Q: The target is a biliverdin-producing heme oxygenase from Pseudomonadota, and the binder is a nanobody, numbered sequentially along its chain.

Target: MDTTTTSTATLSHSQALKAASHGTHERLDQRIMRAEPFAALANYGRFLQVQWRFHHDIAALYARADLALLLPDLAERQRLREIEQDLADLGLALPAPGAQAPALDPEHCPLAEALGWFYVAEGSNLGAALLFKATAALGLDEQRGARHLAGHPDGRLRHWRGFTGMLDAQPLRPAEQELMAGGARAAFTRVHRHVDELLA

Starting design: EVQVVESGGGLVQPGGSLRLSCAASGFPSLGVAHLMGWYRQAPGNQHERVAIISLDGDTEYPDSVKGRFTISRDNAKNTGYLQMNSLKSEDTAVYYCAADGHLFASFRYWGQGTQVTVSS

In silico complex, binder last:
Amino acid sequence: MDTTTTSTATLSHSQALKAASHGTHERLDQRIMRAEPFAALANYGRFLQVQWRFHHDIAALYARADLALLLPDLAERQRLREIEQDLADLGLALPAPGAQAPALDPEHCPLAEALGWFYVAEGSNLGAALLFKATAALGLDEQRGARHLAGHPDGRLRHWRGFTGMLDAQPLRPAEQELMAGGARAAFTRVHRHVDELLA
Amino acid sequence: EVQVVESGGGLVQPGGSLRLSCAASGFPSLGVAHLMGWYRQAPGNQHERVAIISLDGDTEYPDSVKGRFTISRDNAKNTGYLQMNSLKSEDTAVYYCAADGHLFASFRYWGQGTQVTVSS
């Protein structure tokens, strides 16, 4: 069955994910900003621990052969090591993983679900420009404390458009589109839980 | 309160130029937009993206305007600009600025639009 439509009214997968996850995403952003993560180094340190937990949750996705086939630069997109270096720069230990495992089997979940989680991870790289600017006021930069927020050598927009171009090209059935949307919402919800546990 | 305000539209002859401005303010996430863009809508058509620019200065254009339009931004003023050169009658449209300012999401704020008319 040809999943590509000739209608110009059909949303791309990335547009549909944005729409389907908008509420969970907006609630997360508002929650993070209420915690004032850039008011002091201590606040930012707790934010770094949230980032570590999420990237730890999804780490096995970056080793999946099926994802590597779709994104040749998959390994270069992983930020876990940069986050660990940023924590070390601030003299912070790695946090314990969250009390509960994520509702994600990163090694074995359906590809569509994995793509939903990736959408959240990759979207955070685009929005990281705002975060990176904010860390400058704390005396941090791409070589100390804010490494994981720095742009890619190819530029944030080009990097993001590479991901969405791959995503939009996938021939997903409606059930797979729903799995992908569910994955994105689950990822935002997971980060929100880490925020509640660590930024409270 | 978030505000996005366009200016610079008007009537111009084919081959002429216009410069649009987009003043953005009041963003809850750190006060600056991480993406700014220009979109246009001619009567009876859907919105067409004509330029976007990231906080880092990366840009994208569709083929229909590439080489003729240039987007830029002044991050200190949270203001975007669209330089439109070699204008054609098919560029006639209402031009909207869009600015995205949320931490982990594109939540887009739109201006009310500015009319660009290319006519002899």
């Amino acid at each position: 069955m040809d999943t590509t439509t000739t209608s110009t009214a059909t949303l791309s997968h990335s547009q549909a994910l944005k729409a389907a996850s908008h509420g969970t995403h907006e609630r997360l952003d508002q929650r993070i900003m209420r915690a004032e993560p850039f008011a002091a180094l201590a606040n930012y340190g707790r934010f770094l621990q949230v980032q570590w937990r999420f990237h730890h949750d999804i780490a096995a996705l970056y080793a999946r052969a099926d994802l590597a086939l779709l994104l040749p630069d998959l390994a270069e997109r992983q930020r876990l090591r940069e986050i660990e270096q940023d924590l070390a720069d601030l003299g912070l230990a790695l946090p314990a993983p969250g009390a509960q495992a994520p509702a994600l089997d990163p090694e074995h979940c359906p590809l569509a679900e994995a793509l939903g989680w990736f959408y959240v991870a990759e979207g955070s790289n685009l929005g990281a420009a705002l975060l990176f600017k904010a860390t400058a006021a704390l005396g941090l930069d791409e070589q100390r404390g804010a490494r994981h927020l720095a742009g890619h050598p190819d530029g944030r927009l080009r990097h993001w458009r590479g991901f969405t171009g791959m995503l939009d090209a996938q021939p997903l059935r409606p059930a797979e589109q729903e799995l992908m949307a569910g994955g994105a919402r689950a990822a935002f919800t997971r980060v929100h839980r880490h925020v509640d546990e660590l930024l409270a | 309160e978030v505000q996005v305000v366009e200016s610079g539209g008007g009537l111009v002859q084919p081959g002429g130029s216009l410069r649009l401005s987009c003043a953005a303010s009041g963003f809850p996430s750190l006060g600056v937009a991480h993406l700014m863009g220009w979109y246009r809508q001619a009567p009876g058509n859907q919105h067409e993206r004509v330029a976007i620019i990231s906080l880092d200065g990366d840009t994208e254009y569709p083929d229909s305007v590439k080489g003729r339009f240039t987007i830029s931004r002044d991050n200190a003023k949270n203001t975007g600009y669209l330089q439109m050169n070699s204008l054609k009658s098919e560029d006639t449209a209402v031009y909207y600025c869009a600015a995205d300012g949320h931490l982990f999401a594109s939540f887009r704020y739109w201006g009310q639009g500015t009319q660009v008319t290319v006519s002899s």

How does the binder sit?

A: In CDR1, Leu30, Val32 and His34 rest against target Leu130. In CDR2, Asp56 and Glu60 form salt bridges with target Arg156 and Arg161, respectively. CDR3 lies along the target's helices, with Leu103 and Phe104 both against target Ile32. All structures and outcomes here are computed predictions, with nothing measured.

Q: What happens with His34Tyr and Leu35Arg in the binder?

A: The mutant ranks lower, so the start remains the running best. Binder His34 lies against target Leu130, and Leu35 grazes target Leu126 and Leu157, but the mutant cannot be placed reliably. A larger ring or a new charge may suit these leucines poorly.

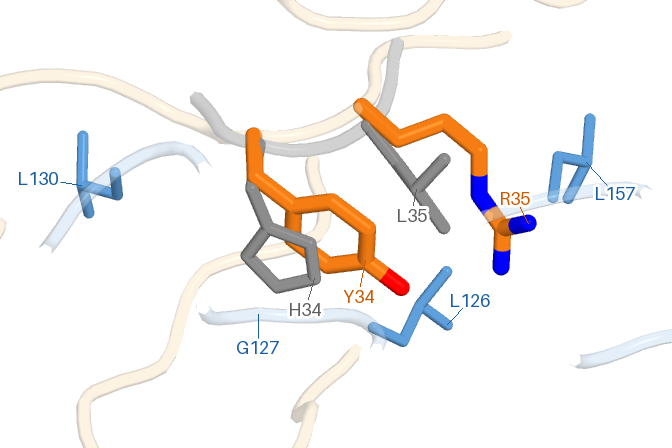
His34Tyr and Leu35Arg near target Leu126, Leu130 and Leu157, with old side chains gray, new ones orange and target residues blue. The close-ups each come from a single predicted structure, whose polar contacts are dashed; only those that persist from model to model count as bonds in the text.

Q: What about Ser29Val with Asp58Glu?

A: The predicted effect is positive, and both replacements enter the running best. Binder Ser29 only brushes target Met33, whereas valine settles against Met33 and Leu130. Binder Asp58 hydrogen-bonds to the backbone of target Arg156, and the longer glutamate also reaches the backbone of Leu157 and Arg158. Either change could account for the gain.

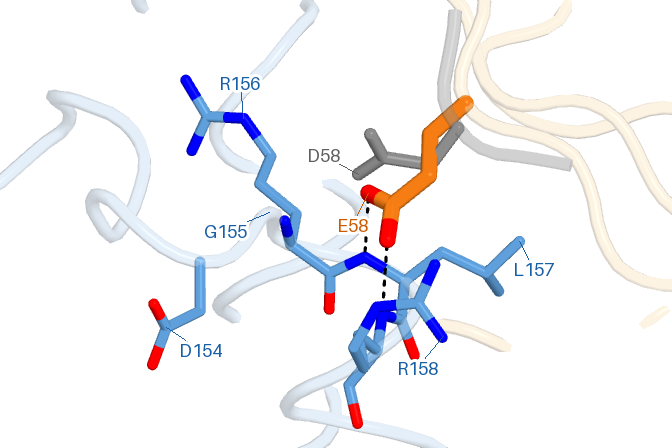
Asp58Glu beside target Gly155, Arg156, Leu157 and Arg158.

Q: And Pro28Thr with Arg108Gln?

A: The ranking is about the same, and neither is kept. Binder Thr28 meets target Gln30, where proline only skims target Met33. In the running best, Arg108 has a salt bridge to target Asp29 and a hydrogen bond to target His25, and glutamine loses both. The binder shifts, and new contacts, including a hydrogen bond from its Tyr109 to target Glu26, may compensate.

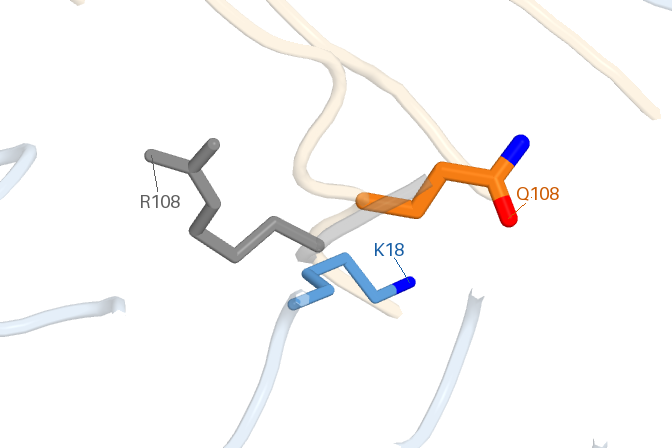
Arg108Gln near target Lys18, with the old binder laid onto the new pose.

Q: How do Glu58Ile and Glu60Tyr fare?

A: This mutant ranks far lower and is dropped. Isoleucine cannot make Glu58's side-chain hydrogen bonds to the target backbone, and tyrosine cannot reproduce Glu60's salt bridge with target Arg161. Those losses are a plausible cause, though the mutant's position is too uncertain to show new contacts.

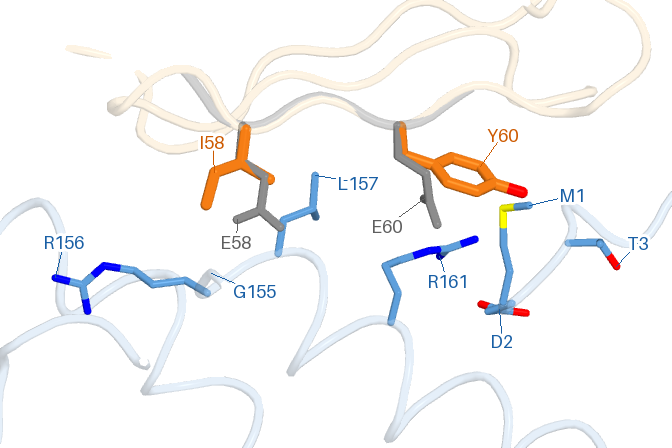
Glu58Ile and Glu60Tyr laid onto the earlier pose, near target Arg156, Leu157 and Arg161.

Q: What does His102Gly do?

A: The mutant is predicted to bind more tightly and becomes the running best. Both histidine and glycine make only glancing contact around target Asp29 and Gly127. Nearby, however, binder Asp100 gains a salt bridge with target Lys18, and binder Phe107 meets target His22, while some other contacts lapse. Removing the side chain may let CDR3 settle more comfortably.

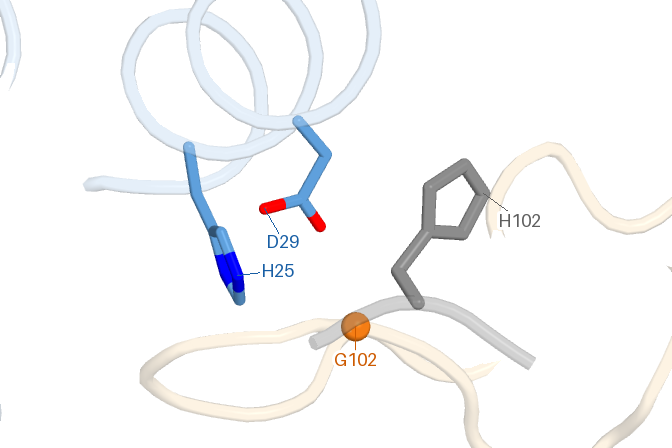
His102Gly near target His25 and Asp29.

Q: What of Asp56Leu with Glu58Ala?

A: The predicted effect is strongly negative, so the running best stands. The replacements remove the carboxylates that pair with target Arg156 and hydrogen-bond to the target backbone from Arg156 to Arg158. No dependable placement emerges, and the two effects cannot be separated.

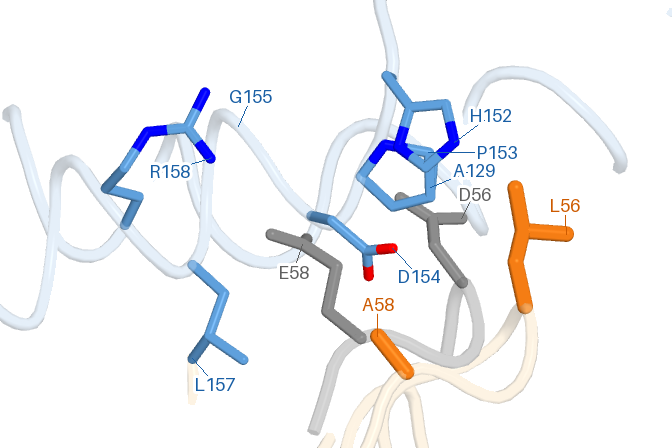
Asp56Leu and Glu58Ala near target Ala129, Gly155, Leu157 and Arg158.

Q: And Phe104Leu with Ala105Thr?

A: This pair ranks lower and is set aside. Binder Phe104 reaches target Leu28, Ile32, Phe188 and Val191, while leucine retains only Leu28 and Ile32. Binder Thr105 adds a hydrogen bond to target His25 and touches target Gly123 and Phe188. Leucine may underfill the hydrophobic pocket, though threonine could also contribute to the drop.

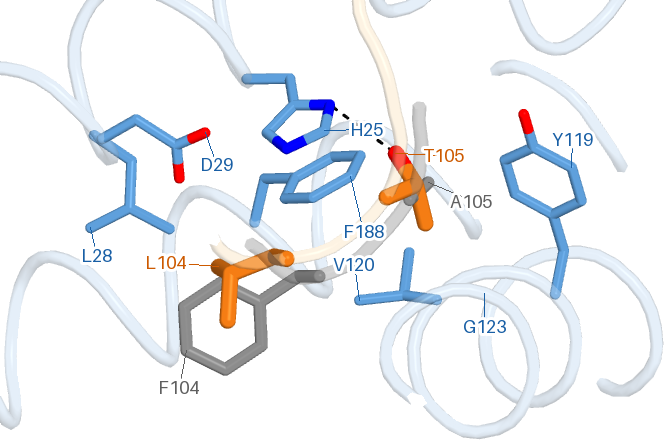
Phe104Leu and Ala105Thr among target His25, Leu28, Gly123 and Phe188.

Q: How does His34Ile do?

A: It ranks about level with the running best and is not kept. Histidine lies against target Leu126, Gly127 and Leu130, and isoleucine still covers both leucines. This patch apparently has no need for histidine's polar ring.

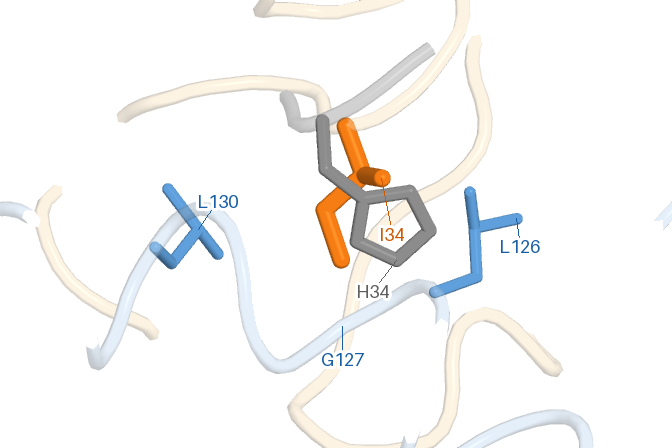
His34Ile beside target Leu126, Gly127 and Leu130.

Q: What if Val29Ser accompanies His34Ile?

A: The predicted effect is neutral, leaving the running best unchanged. Binder Ile34 covers the same patch as histidine. Serine keeps target Met33 but gives up valine's contacts with target Asp29 and Leu130. Since that costs little here, Asp58Glu may have supplied most of the earlier gain it shares with Ser29Val.

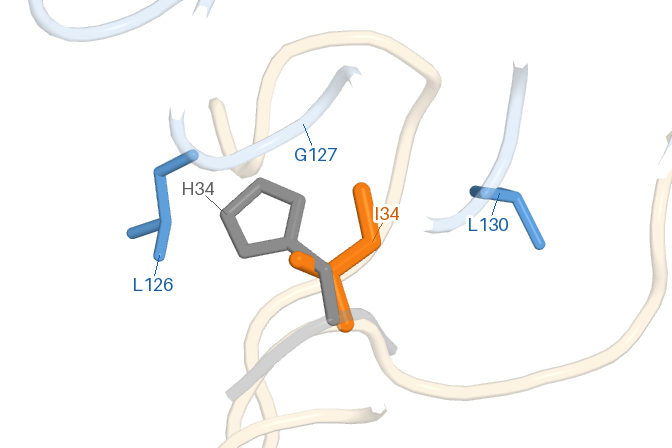
His34Ile with target Leu126, Gly127 and Leu130.

Q: What comes of Asp56Met with Gly102Ala?

A: The mutant is predicted to bind far more weakly and is discarded. Methionine loses the salt bridge with target Arg156 and finds no lasting partner, while binder Glu58 loses its hydrogen bonds to target Leu157 and Arg158. Binder Ala102 sits more firmly against target Gly127 than glycine does. The contacts point toward CDR2 as the cause, without clearing alanine.

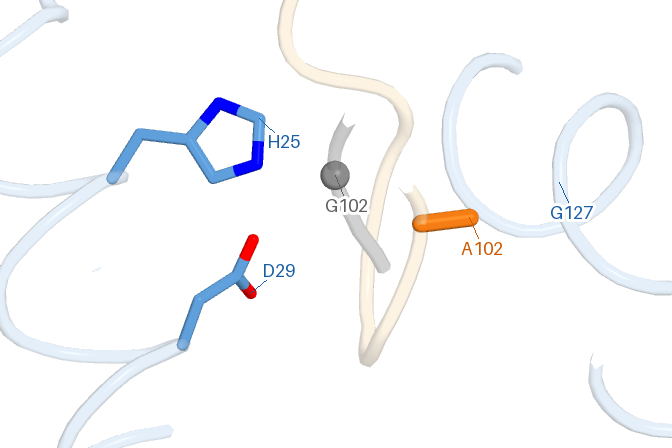
Gly102Ala near target His25, Asp29 and Gly127.

Q: And Leu103Lys?

A: It ranks far lower, so leucine stays. Binder Leu103 nestles against target Asp29, Ile32 and Leu131, and its backbone hydrogen-bonds to that aspartate. Lysine keeps the two hydrophobic neighbors but loses Asp29 despite their opposite charges. Placing a charge in such nonpolar surroundings is probably costly.

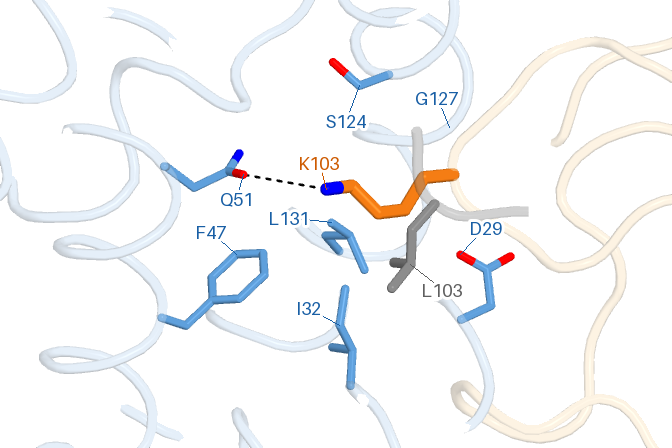
Leu103Lys among target Asp29, Ile32, Phe47 and Leu131.

Q: What does Val29Ile change?

A: The ranking hardly moves, and valine is retained. Both side chains lie against target Met33 and Leu130, while isoleucine loses target Asp29. The extra carbon seems to offer nothing at this tolerant position.

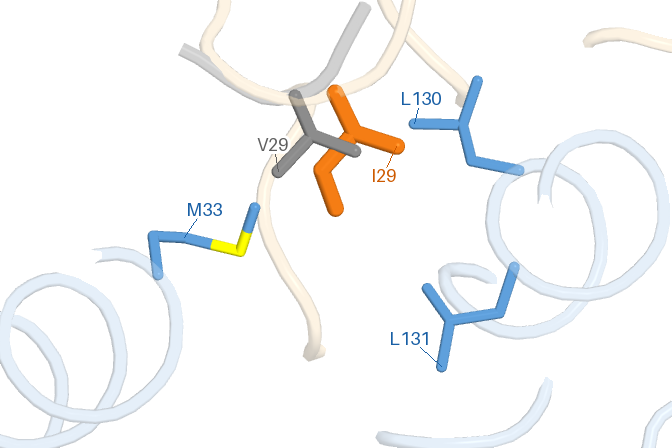
Val29Ile near target Met33, Leu130 and Leu131, with the old binder laid onto the new pose.

Q: How about Asp56Tyr?

A: The predicted effect is large and negative, and aspartate stays. Tyrosine leans on target Ala129 but forfeits the salt bridge with target Arg156. This replacement isolates binder position 56, suggesting that added bulk cannot make up for the charge pair.

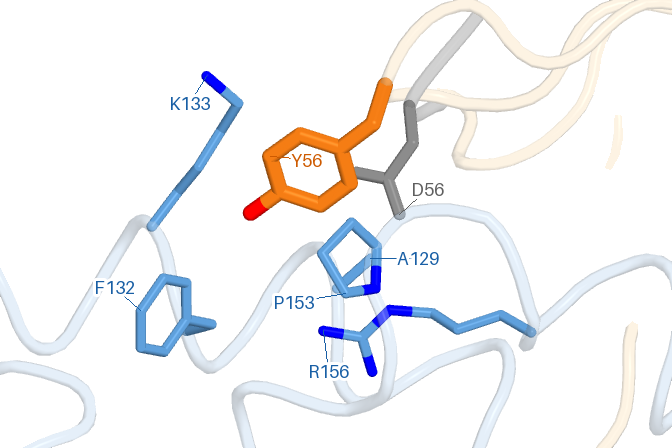
Asp56Tyr near target Ala129, Lys133 and Arg156.

Q: And Asp56Trp with Leu103His?

A: Far weaker binding is predicted, and neither is carried forward. Tryptophan removes the charge facing target Arg156, and histidine puts a polar ring where leucine meets target Ile32 and Leu131. Either could hurt, but the binder's placement is too doubtful to say more.

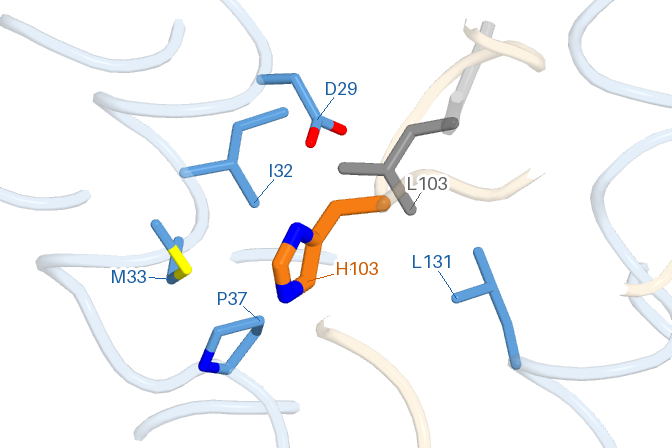
Leu103His near target Asp29, Ile32, Met33 and Leu131.

Q: What happens with Asp56Pro?

A: This mutant ranks far below the running best and is dropped. Proline only grazes target Arg156, with no salt bridge. It may also constrain the loop, but loss of the negative charge is common to all these replacements at binder position 56.

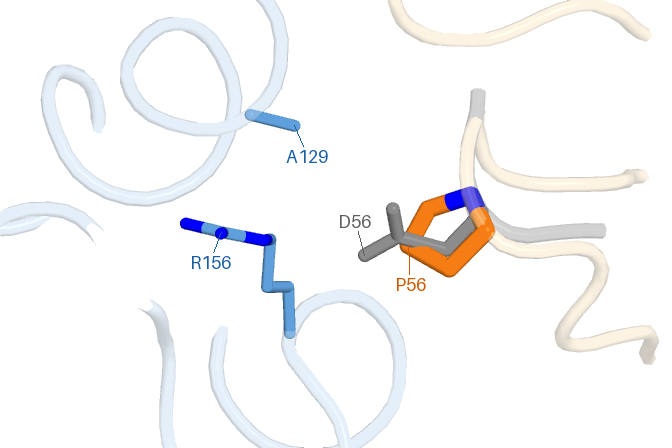
Asp56Pro beside target Ala129 and Arg156.

Q: What about Glu58Trp with Phe104Leu?

A: The predicted effect is strongly negative, and neither is kept. A bulky ring replaces the carboxylate that holds the target backbone around Leu157, and a smaller side chain replaces the ring reaching target Phe188 and Val191. With no trustworthy bound arrangement, the share of each is unclear.

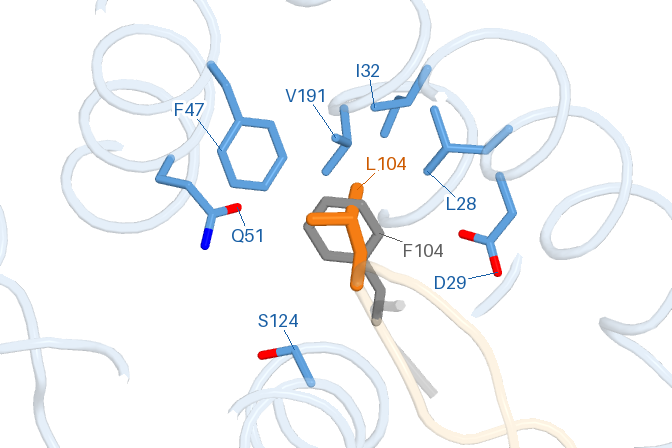
Phe104Leu among target Leu28, Ile32, Ser124 and Val191.

Q: How do His34Val and Phe107Leu fare?

A: The mutant ranks higher and becomes the running best. Binder Val34 keeps histidine's contacts with target Leu126, Gly127 and Leu130, and binder Leu107 keeps phenylalanine's with target His22, His25 and Glu26. Elsewhere, binder Ile52 gains target Arg161 and binder Phe104 gains target Val120. Those gains also appear with the neutral His34Ile, so the contacts do not explain the improvement, and neither replacement can be credited alone.

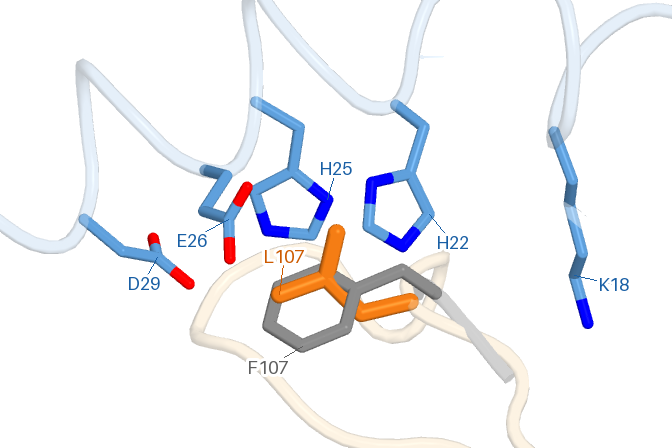
Phe107Leu beside target His22, His25 and Glu26.

Q: Which design is best overall?

A: The one carrying Ser29Val, His34Val, Asp58Glu, His102Gly and Phe107Leu. It ranks far higher than the start, and its interface is predicted with confidence.

Final design: EVQVVESGGGLVQPGGSLRLSCAASGFPVLGVAVLMGWYRQAPGNQHERVAIISLDGETEYPDSVKGRFTISRDNAKNTGYLQMNSLKSEDTAVYYCAADGGLFASLRYWGQGTQVTVSS

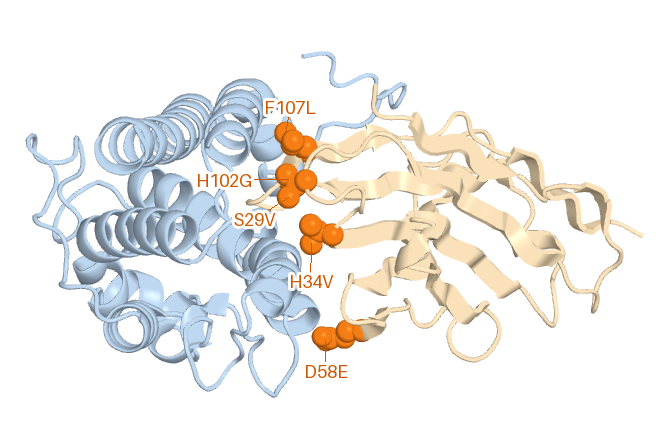
The final complex, with the target pale blue, the binder pale orange and side chains that differ from the start as orange spheres.

Q: What does this target want from a binder?

A: The predictions favor an acidic CDR2: Asp56 paired with target Arg156, and Glu58 reaching the target backbone at Arg156 and Leu157. Binder Glu60 pairs with target Arg161, though its contribution is not isolated.

In CDR3, they favor hydrophobic Leu103 against target Ile32 and Leu131, glycine at 102, and probably a large aromatic side chain at 104, near target Leu28 and Phe188. Valine at binder position 34 and leucine at 107 are favored together, while binder position 29 tolerates serine, valine or isoleucine.

The clearest things to avoid are losing the charge at binder position 56 and putting lysine at 103. Paired replacements also argue, less directly, against nonpolar side chains at 58 and against combining tyrosine at 34 with arginine at 35.